A phenylalanine on a helix of the bacterial transcriptional regulator MraZ marks this binding site, where aromatic and leucine side chains mix with polar and charged residues.

The target sequence: MFIGEYQHNIDPKKRLALPSKFRKELGNKVVVTRGLDKCLFVYPAKIWKELAEKLGTLPMGESTTRSFVRLMLAGAVEGDMDSQGRVLLPEYLKEYAGLDKNVTVAGLFNRLEIWDEKKWNTYKTKAEENTDEIAEQLGKLGIY

The starting nanobody: EVQLVESGGGLVQAGGSLRLSCVASGIFANLDFMAWYRQPPGNERDWVATIIGDETFYADSVKGRFTVSRDNAKNTLYLQMNSLEPEDTATYYCWDFLGVIWGQGTLVTVSS

Here is the predicted structure of the unmutated complex.
């Protein structure tokens, strides 16, 4: 189970150290692919296999579904973590997610997400504003 | 922690109806890509229905009888099952594609 957010840096050789507390659950092999909202998803290879198998069986009648499945499956890269827990990020994935030096690695239960740090902070601030606004509206209604 | 909890199963006579619920909990629960599967006794899990965004898809054996829907405010996925047949007897599971997680299942028994 992956929980929390961690600030990390991509090194000059395009490698990213994954948080040390996650390395046991990640295992030796991970899969990195395109995620939603212009981030990267990182799955343990064992978990990825189950996801990929089910994605491959989806009915492909809608172009949005086809596009999403193709982006996730075709762009996926399996990689070994090195002795320092680092994984190589291919340039096309870094470009997709707009990654530079500073990144946030967020735990989302069965996956990690890699975000550009500035974009993550913007996203988080916007999400916090929406949560407060919704709670305020419910309080004003007095129904809940 | 993210959990999926199904409910609404039970014993029903053929021709009857049941509504199953799958409640997603946790700070990152997401109902955008969800599915229902079922496992008949002694058999493998079979796909029943999928909801992706605004689109829904159904196995041929349940088309016209089952309807999947969701209520994002309650973080709940529903499966409305009408015109139930004995062959619909199974444990029903919800599945979260992006979270790669199964629910615990709810048993549906359809008697003649």
């Amino acid at each position: 189970m992956f929980i929390g957010e961690y600030q990390h840096n991509i090194d000059p050789k395009k490698r990213l150290a994954l948080p040390s507390k996650f390395r046991k659950e990640l295992g030796n092999k991970v899969v990195v692919t395109r995620g939603l909202d212009k981030c990267l998803f990182v799955y343990p290879a064992k978990i990825w296999k189950e996801l990929a198998e089910k994605l491959g069986t989806l009915p492909m009648g809608e172009s949005t579904t086809r596009s999403f499945v193709r982006l996730m499956l075709a762009g996926a890269v399996e990689g070994d973590m090195d002795s320092q827990g680092r994984v190589l990020l291919p340039e096309y994935l870094k470009e997709y997610a707009g990654l530079d030096k500073n990144v946030t690695v967020a735990g989302l239960f069965n996956r990690l997400e890699i975000w550009d740090e500035k974009k993550w902070n913007t996203y988080k601030t916007k999400a916090e504003e929406n949560t407060d606004e919704i709670a305020e509206q419910l309080g004003k209604l007095g129904i809940y | 922690e993210v959990q999926l909890v199904e409910s609404g199963g039970g014993l029903v006579q053929a021709g009857g109806s049941l509504r199953l619920s799958c409640v997603a909990s946790g700070i990152f629960a997401n109902l955008d890509f969800m599915a229902w599967y079922r496992q008949p006794p002694g058999n493998e899990r079979d796909w029943v229905a999928t909801i992706i965004g605004d689109e829904t898809f159904y196995a041929d054996s349940v088309k016209g009888r089952f309807t999947v829907s969701r209520d994002n405010a309650k973080n709940t996925l529903y499966l409305q099952m009408n015109s139930l047949e004995p062959e619909d007897t199974a444990t029903y599971y919800c599945w979260d594609f992006l979270g790669v997680i199964w629910g615990q299942g709810t048993l549906v028994t359809v008697s003649s």

All structures here are computed, so every outcome is a prediction rather than a measurement. Numbering runs sequentially along each chain, without an antibody scheme.

That phenylalanine, target F68, initially meets binder F33 from CDR1 and L98 from CDR3. CDR3 also lies against the target helix bearing I47, E50, L51 and K54, while CDR2 reaches target P59, E62 and T65. Each variant is compared with the parent sequence, the best design so far, and all mutations are in the binder.

## E55F+V100P

E55F+V100P scores far below the parent sequence. In the parent, binder E55 hydrogen-bonds to target T65, while binder V100 rests against target Y43, I47, E50 and L51 and makes a backbone hydrogen bond to N110. Phenylalanine removes a polar group and proline restricts the backbone, but the variant has no reliable pose, and neither can be blamed alone.

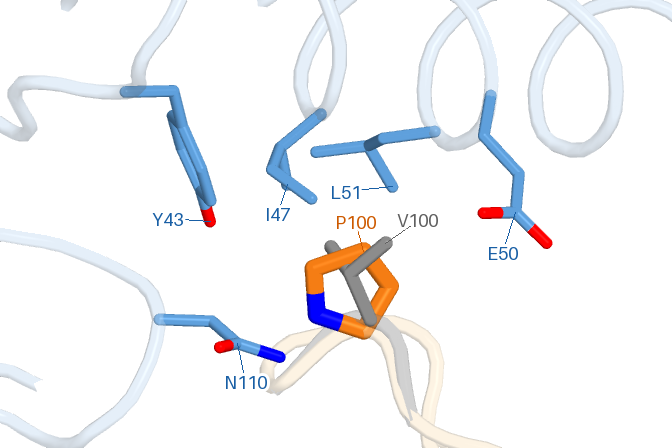
V100P laid onto the parent pose near target Y43, I47, L51 and N110, with the old side chain gray, the new one orange and target residues blue. In every panel, a dashed line is a polar contact in that particular model; only those that persist from model to model count as bonds in the text.

## I52L+F97Q

I52L+F97Q scores level with the parent sequence and is not kept. Binder Q97 trades the ring's contacts with target L51, K54 and L58 for a hydrogen bond to the L51 backbone and packing on L55. In CDR2, L52 reaches target F68, whereas isoleucine only grazed target L58 and T65. Gains and losses may cancel.

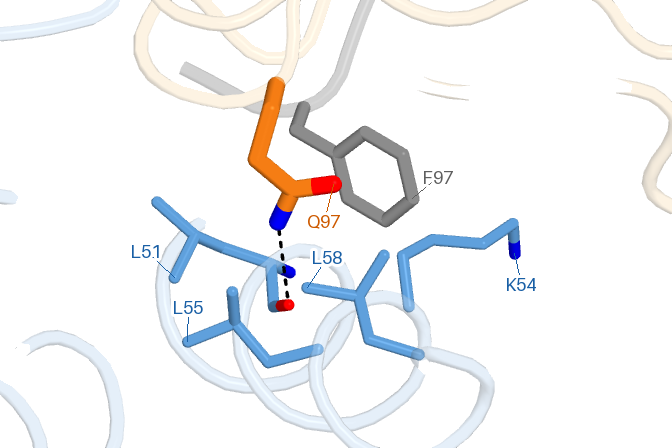
F97Q beside target L51, K54, L55 and L58.

## I52L+E55F

With I52L+E55F, the variant scores below the parent sequence and cannot be placed confidently. Both variants containing E55F have now lost ground, which suggests that a bulky ring is a poor substitute for the carboxylate bonded to target T65, although the mutation is never isolated.

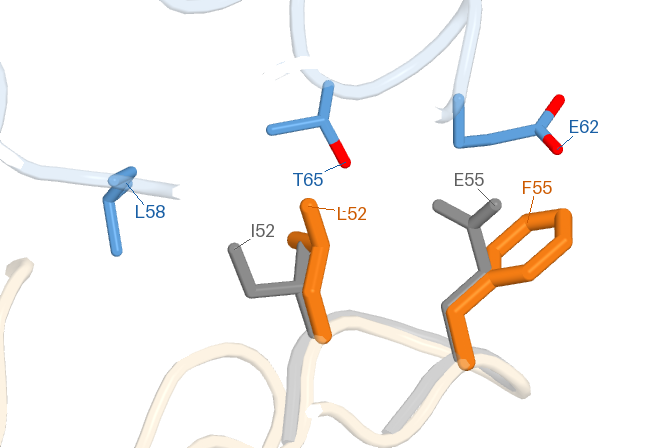
I52L+E55F laid onto the parent pose near target L58, E62 and T65.

## F57M+I101W

F57M+I101W scores below the parent sequence. Binder F57 in CDR2 originally leans on target P59, and I101 in CDR3 on target F109. Both replacements stay hydrophobic but change shape, and without a dependable pose the contacts cannot explain the loss.

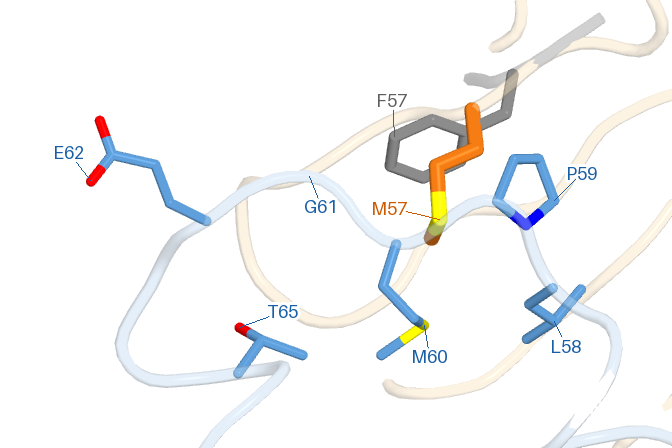
F57M near target L58, P59, E62 and T65.

## G99R+V100L

The CDR3 pair G99R+V100L scores below the parent sequence. Both original residues make backbone hydrogen bonds to target N110. Larger side chains might crowd this stretch of the loop, but the variant's placement is too uncertain to tell.

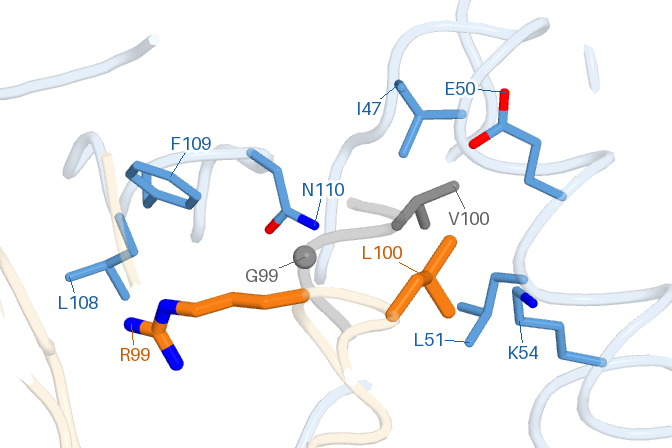
G99R+V100L with target I47, L51, F109 and N110.

## F57H+L98S

F57H+L98S also scores below the parent sequence, with no trustworthy pose. Binder L98 normally packs against target L36 and F68 while its backbone bonds to Y43 and R111. Serine probably gives up much of that nonpolar packing, though replacing the ring beside target P59 could contribute too.

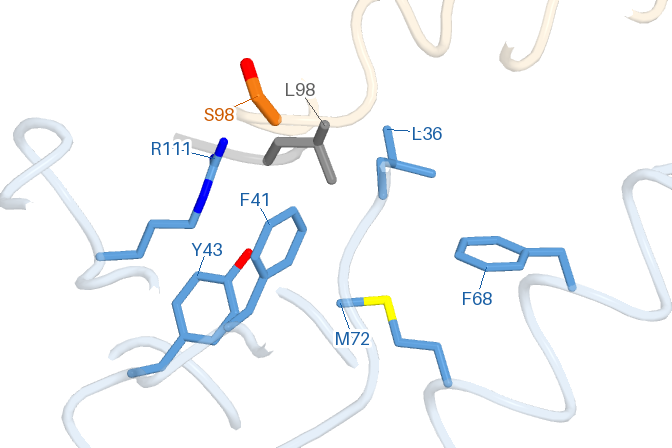
L98S among target L36, F41, Y43, F68 and R111.

## F57G+V100L

Combining F57G+V100L gives a variant that scores below the parent sequence. Glycine removes the side chain touching target P59, and leucine lengthens the one facing target Y43, I47 and L51. No firm pose emerges, but a second loss involving V100L hints at limited room there.

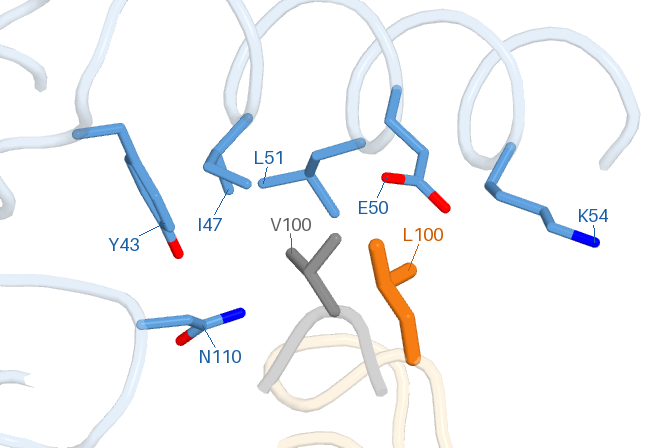
V100L facing target Y43, I47, E50 and L51.

## F33L+V100W

F33L+V100W scores below the parent sequence. CDR1 loses the aromatic ring that meets target F68, and CDR3 must fit an indole where valine sat against the target helix. Either could be costly, and the model is too uncertain to separate them.

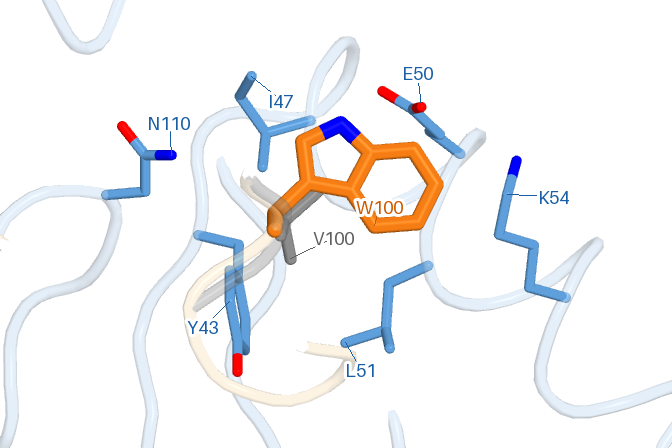
V100W laid onto the parent pose near target Y43, I47, E50 and L51.

## T50H+G99S

T50H+G99S scores above the parent sequence, and both mutations are carried forward. In CDR2, T50 only brushed target L58, whereas H50 packs against it and hydrogen-bonds to target T65. Histidine plausibly suits this mixed surface by offering both a flat ring and polar nitrogens. Binder S99 keeps glycine's backbone bond to target N110.

Nearby, binder F33 and W47 gain contact with target L58, while binder E55 leaves target T65 and the similarly charged E62. The visible changes center on CDR2, but serine may share the credit.

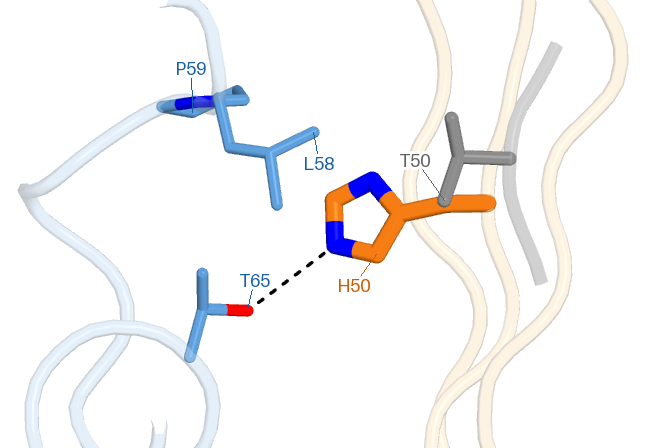
T50H with target L58, P59 and T65.

## E55Q+I101A

Against the new parent sequence, E55Q+I101A scores below. Binder E55 now touches and hydrogen-bonds to target T64, and glutamine does the same. Binder A101, however, loses contact with target F109, and binder L98 comes off target F68. Lost hydrophobic packing seems the likelier cause, despite a new hydrogen bond from binder Y37 to target T57.

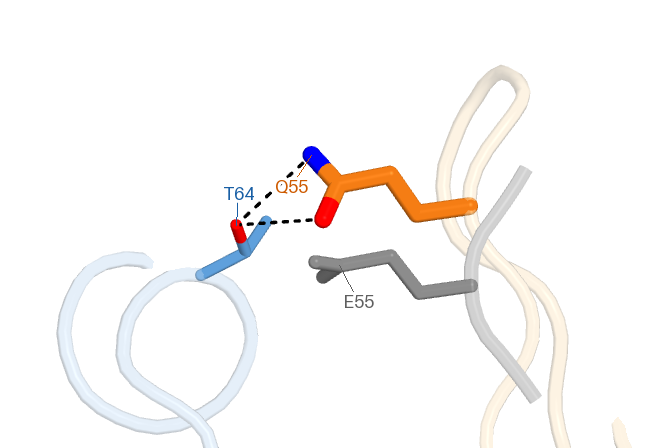
E55Q beside target T64.

## F97Y+V100F

F97Y+V100F scores far below the parent sequence. Tyrosine adds a hydroxyl to a ring lying among target L51, K54, L55 and L58, and phenylalanine adds bulk against target Y43, I47 and L51. A buried polar group or crowding could be responsible, but there is no convincing pose to check.

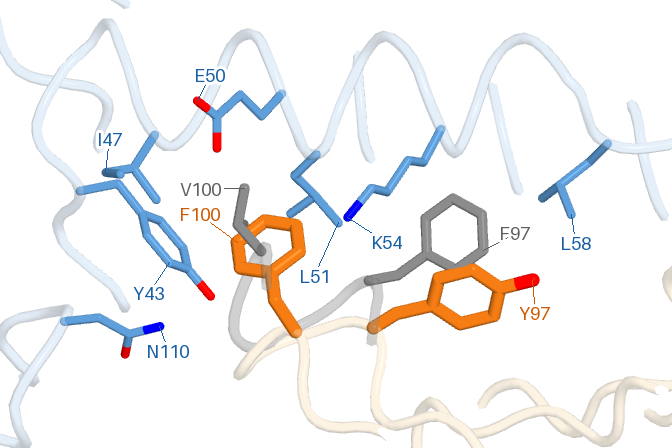
F97Y+V100F near target Y43, I47, L51, K54 and L58.

## S99E+I101P

S99E+I101P scores about the same as the parent sequence, which stays in place. Binder E99 hydrogen-bonds to target N110 and adds a salt bridge to R111. Binder P101 gives up target F109 and only skims K54, while binder F33 and W47 lose target L58. The charge pair may simply offset the lost packing.

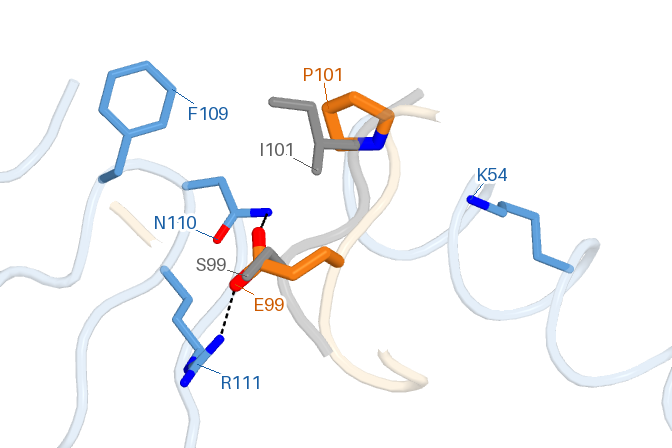
S99E+I101P with target K54, F109, N110 and R111.

## F57V+L98I

F57V+L98I scores far above the parent sequence and replaces it. Binder I98 retains target L36 and F68 and adds packing on F41 and R111, keeping the backbone bond to Y43 but not the one to R111. Branching closer to the backbone may fit this hydrophobic patch better.

Binder V57 contacts target E62, where F57 had come to make only a glancing contact with target T65. Binder F33 also trades target L55 and L58 for L36. Neither mutation can claim the large gain alone.

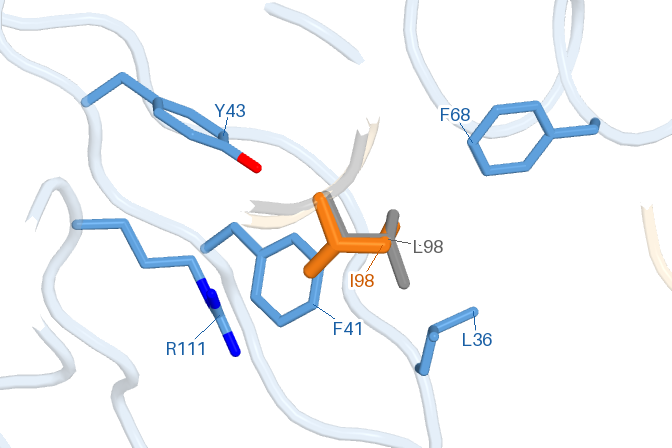
L98I among target L36, F41, Y43, F68 and R111.

## F33L+V57I

With F33L+V57I, the design scores far below the parent sequence and has no reliable placement. In the parent, binder F33 spans target L36 and F68, and binder V57 touches target E62. Both variants carrying F33L fare poorly, suggesting that the ring matters, though each has a second mutation.

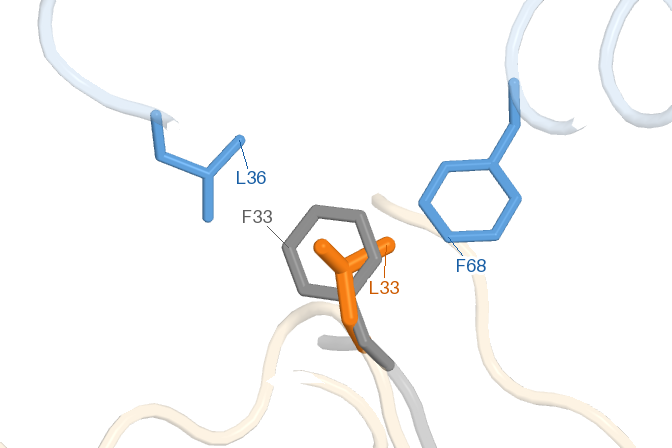
F33L beside target L36 and F68.

## I98V+V100P

I98V+V100P scores above the parent sequence, and both mutations are kept. Binder V98 still contacts target L36, F41 and F68, and exchanges packing on R111 for a backbone hydrogen bond. Binder P100 preserves valine's contacts with target Y43, I47, L51 and N110. Elsewhere, binder F28 loses target L108, and binder S99 its bond to target N110.

The contacts do not clearly explain the gain, though proline may help hold CDR3 in its bound shape. The earlier loss with V100P therefore probably reflects E55F or the different surrounding sequence.

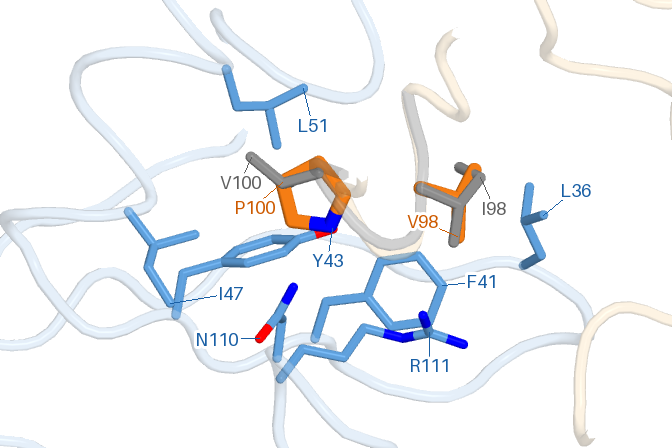
I98V+V100P with target L36, F41, Y43, I47, L51, N110 and R111.

## F28G+V98I

F28G+V98I scores on a par with the parent sequence and is not adopted. Binder position 28 has no persistent target contact before or after, and I98 reproduces valine's packing and backbone bonds. Either beta-branched residue appears to suit this position.

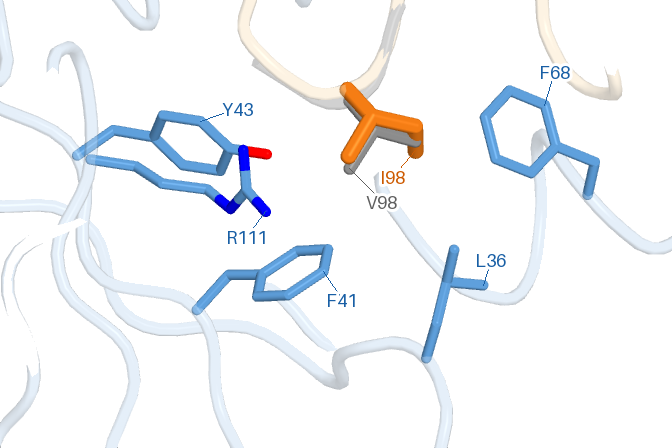
V98I among target L36, F41, Y43, F68 and R111.

## F28G+E55D

F28G+E55D scores below the parent sequence. By now, binder E55 hydrogen-bonds to the backbone of target S63, T64 and T65 and to the T65 side chain. Of these bonds, the shorter aspartate keeps only the one to T64, while binder G28 merely grazes target R111. Since F28G was tolerated in the previous variant, the carboxylate's reduced reach is the likelier cause.

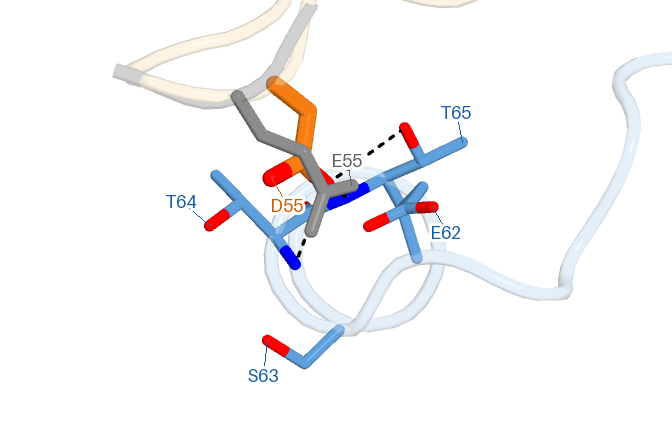
E55D near target E62, S63, T64 and T65.

## V98F+I101K

V98F+I101K scores below the parent sequence. Binder F98 keeps valine's hydrophobic partners and reaches target M72, but one backbone bond switches from target R111 to N110. Binder K101 abandons target F109 for a backbone bond to K54. The pose shifts and binder W47 loses target L58, so the larger ring may fit only at a cost elsewhere.

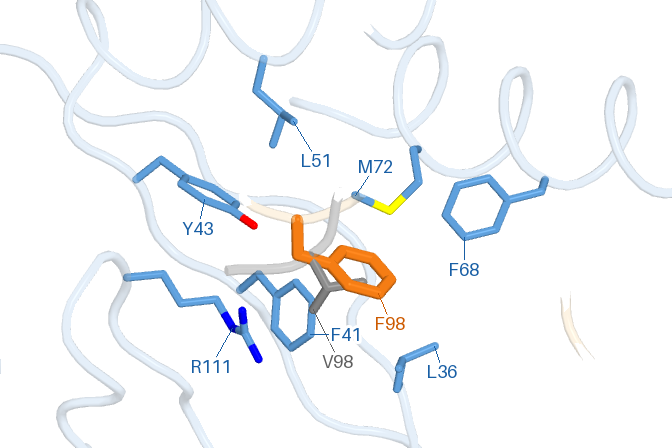
V98F among target L36, F41, Y43, F68 and M72.

## What the predictions favor

The best design carries T50H+F57V+L98V+G99S+V100P. It scores far above the starting nanobody, and its interface is confidently predicted.

Its sequence: EVQLVESGGGLVQAGGSLRLSCVASGIFANLDFMAWYRQPPGNERDWVAHIIGDETVYADSVKGRFTVSRDNAKNTLYLQMNSLEPEDTATYYCWDFVSPIWGQGTLVTVSS

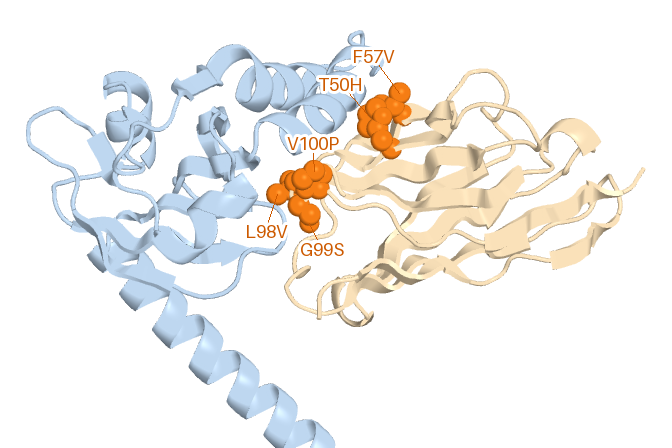
The final complex, with the target pale blue, the binder pale orange and side chains that differ from the start as orange spheres.

The predictions favor a compact, hydrophobic CDR3 with backbone hydrogen bonds to target Y43, N110 and R111. Binder position 98 does best with valine or isoleucine against target L36, F41 and F68, and position 100 with proline or valine against target Y43, I47 and L51. Binder I101 covers target F109, while binder W95, F97 and W102 line the target helix around K54, although glutamine at 97 is tolerated alongside I52L.

Outside CDR3, the favored binder keeps aromatic F33 against target L36 and F68, places H50 between target L58 and T65, and has a small V57 beside target E62. At binder position 55, glutamate appears to have the reach for the target backbone from S63 to T65, despite the nearby negative charge.

The models argue against residues larger than valine at binder position 100, serine or phenylalanine at 98, leucine at 33, phenylalanine or aspartate at 55, and giving up target F109 without compensation. Because every mutation came paired with another, each of these preferences remains an inference.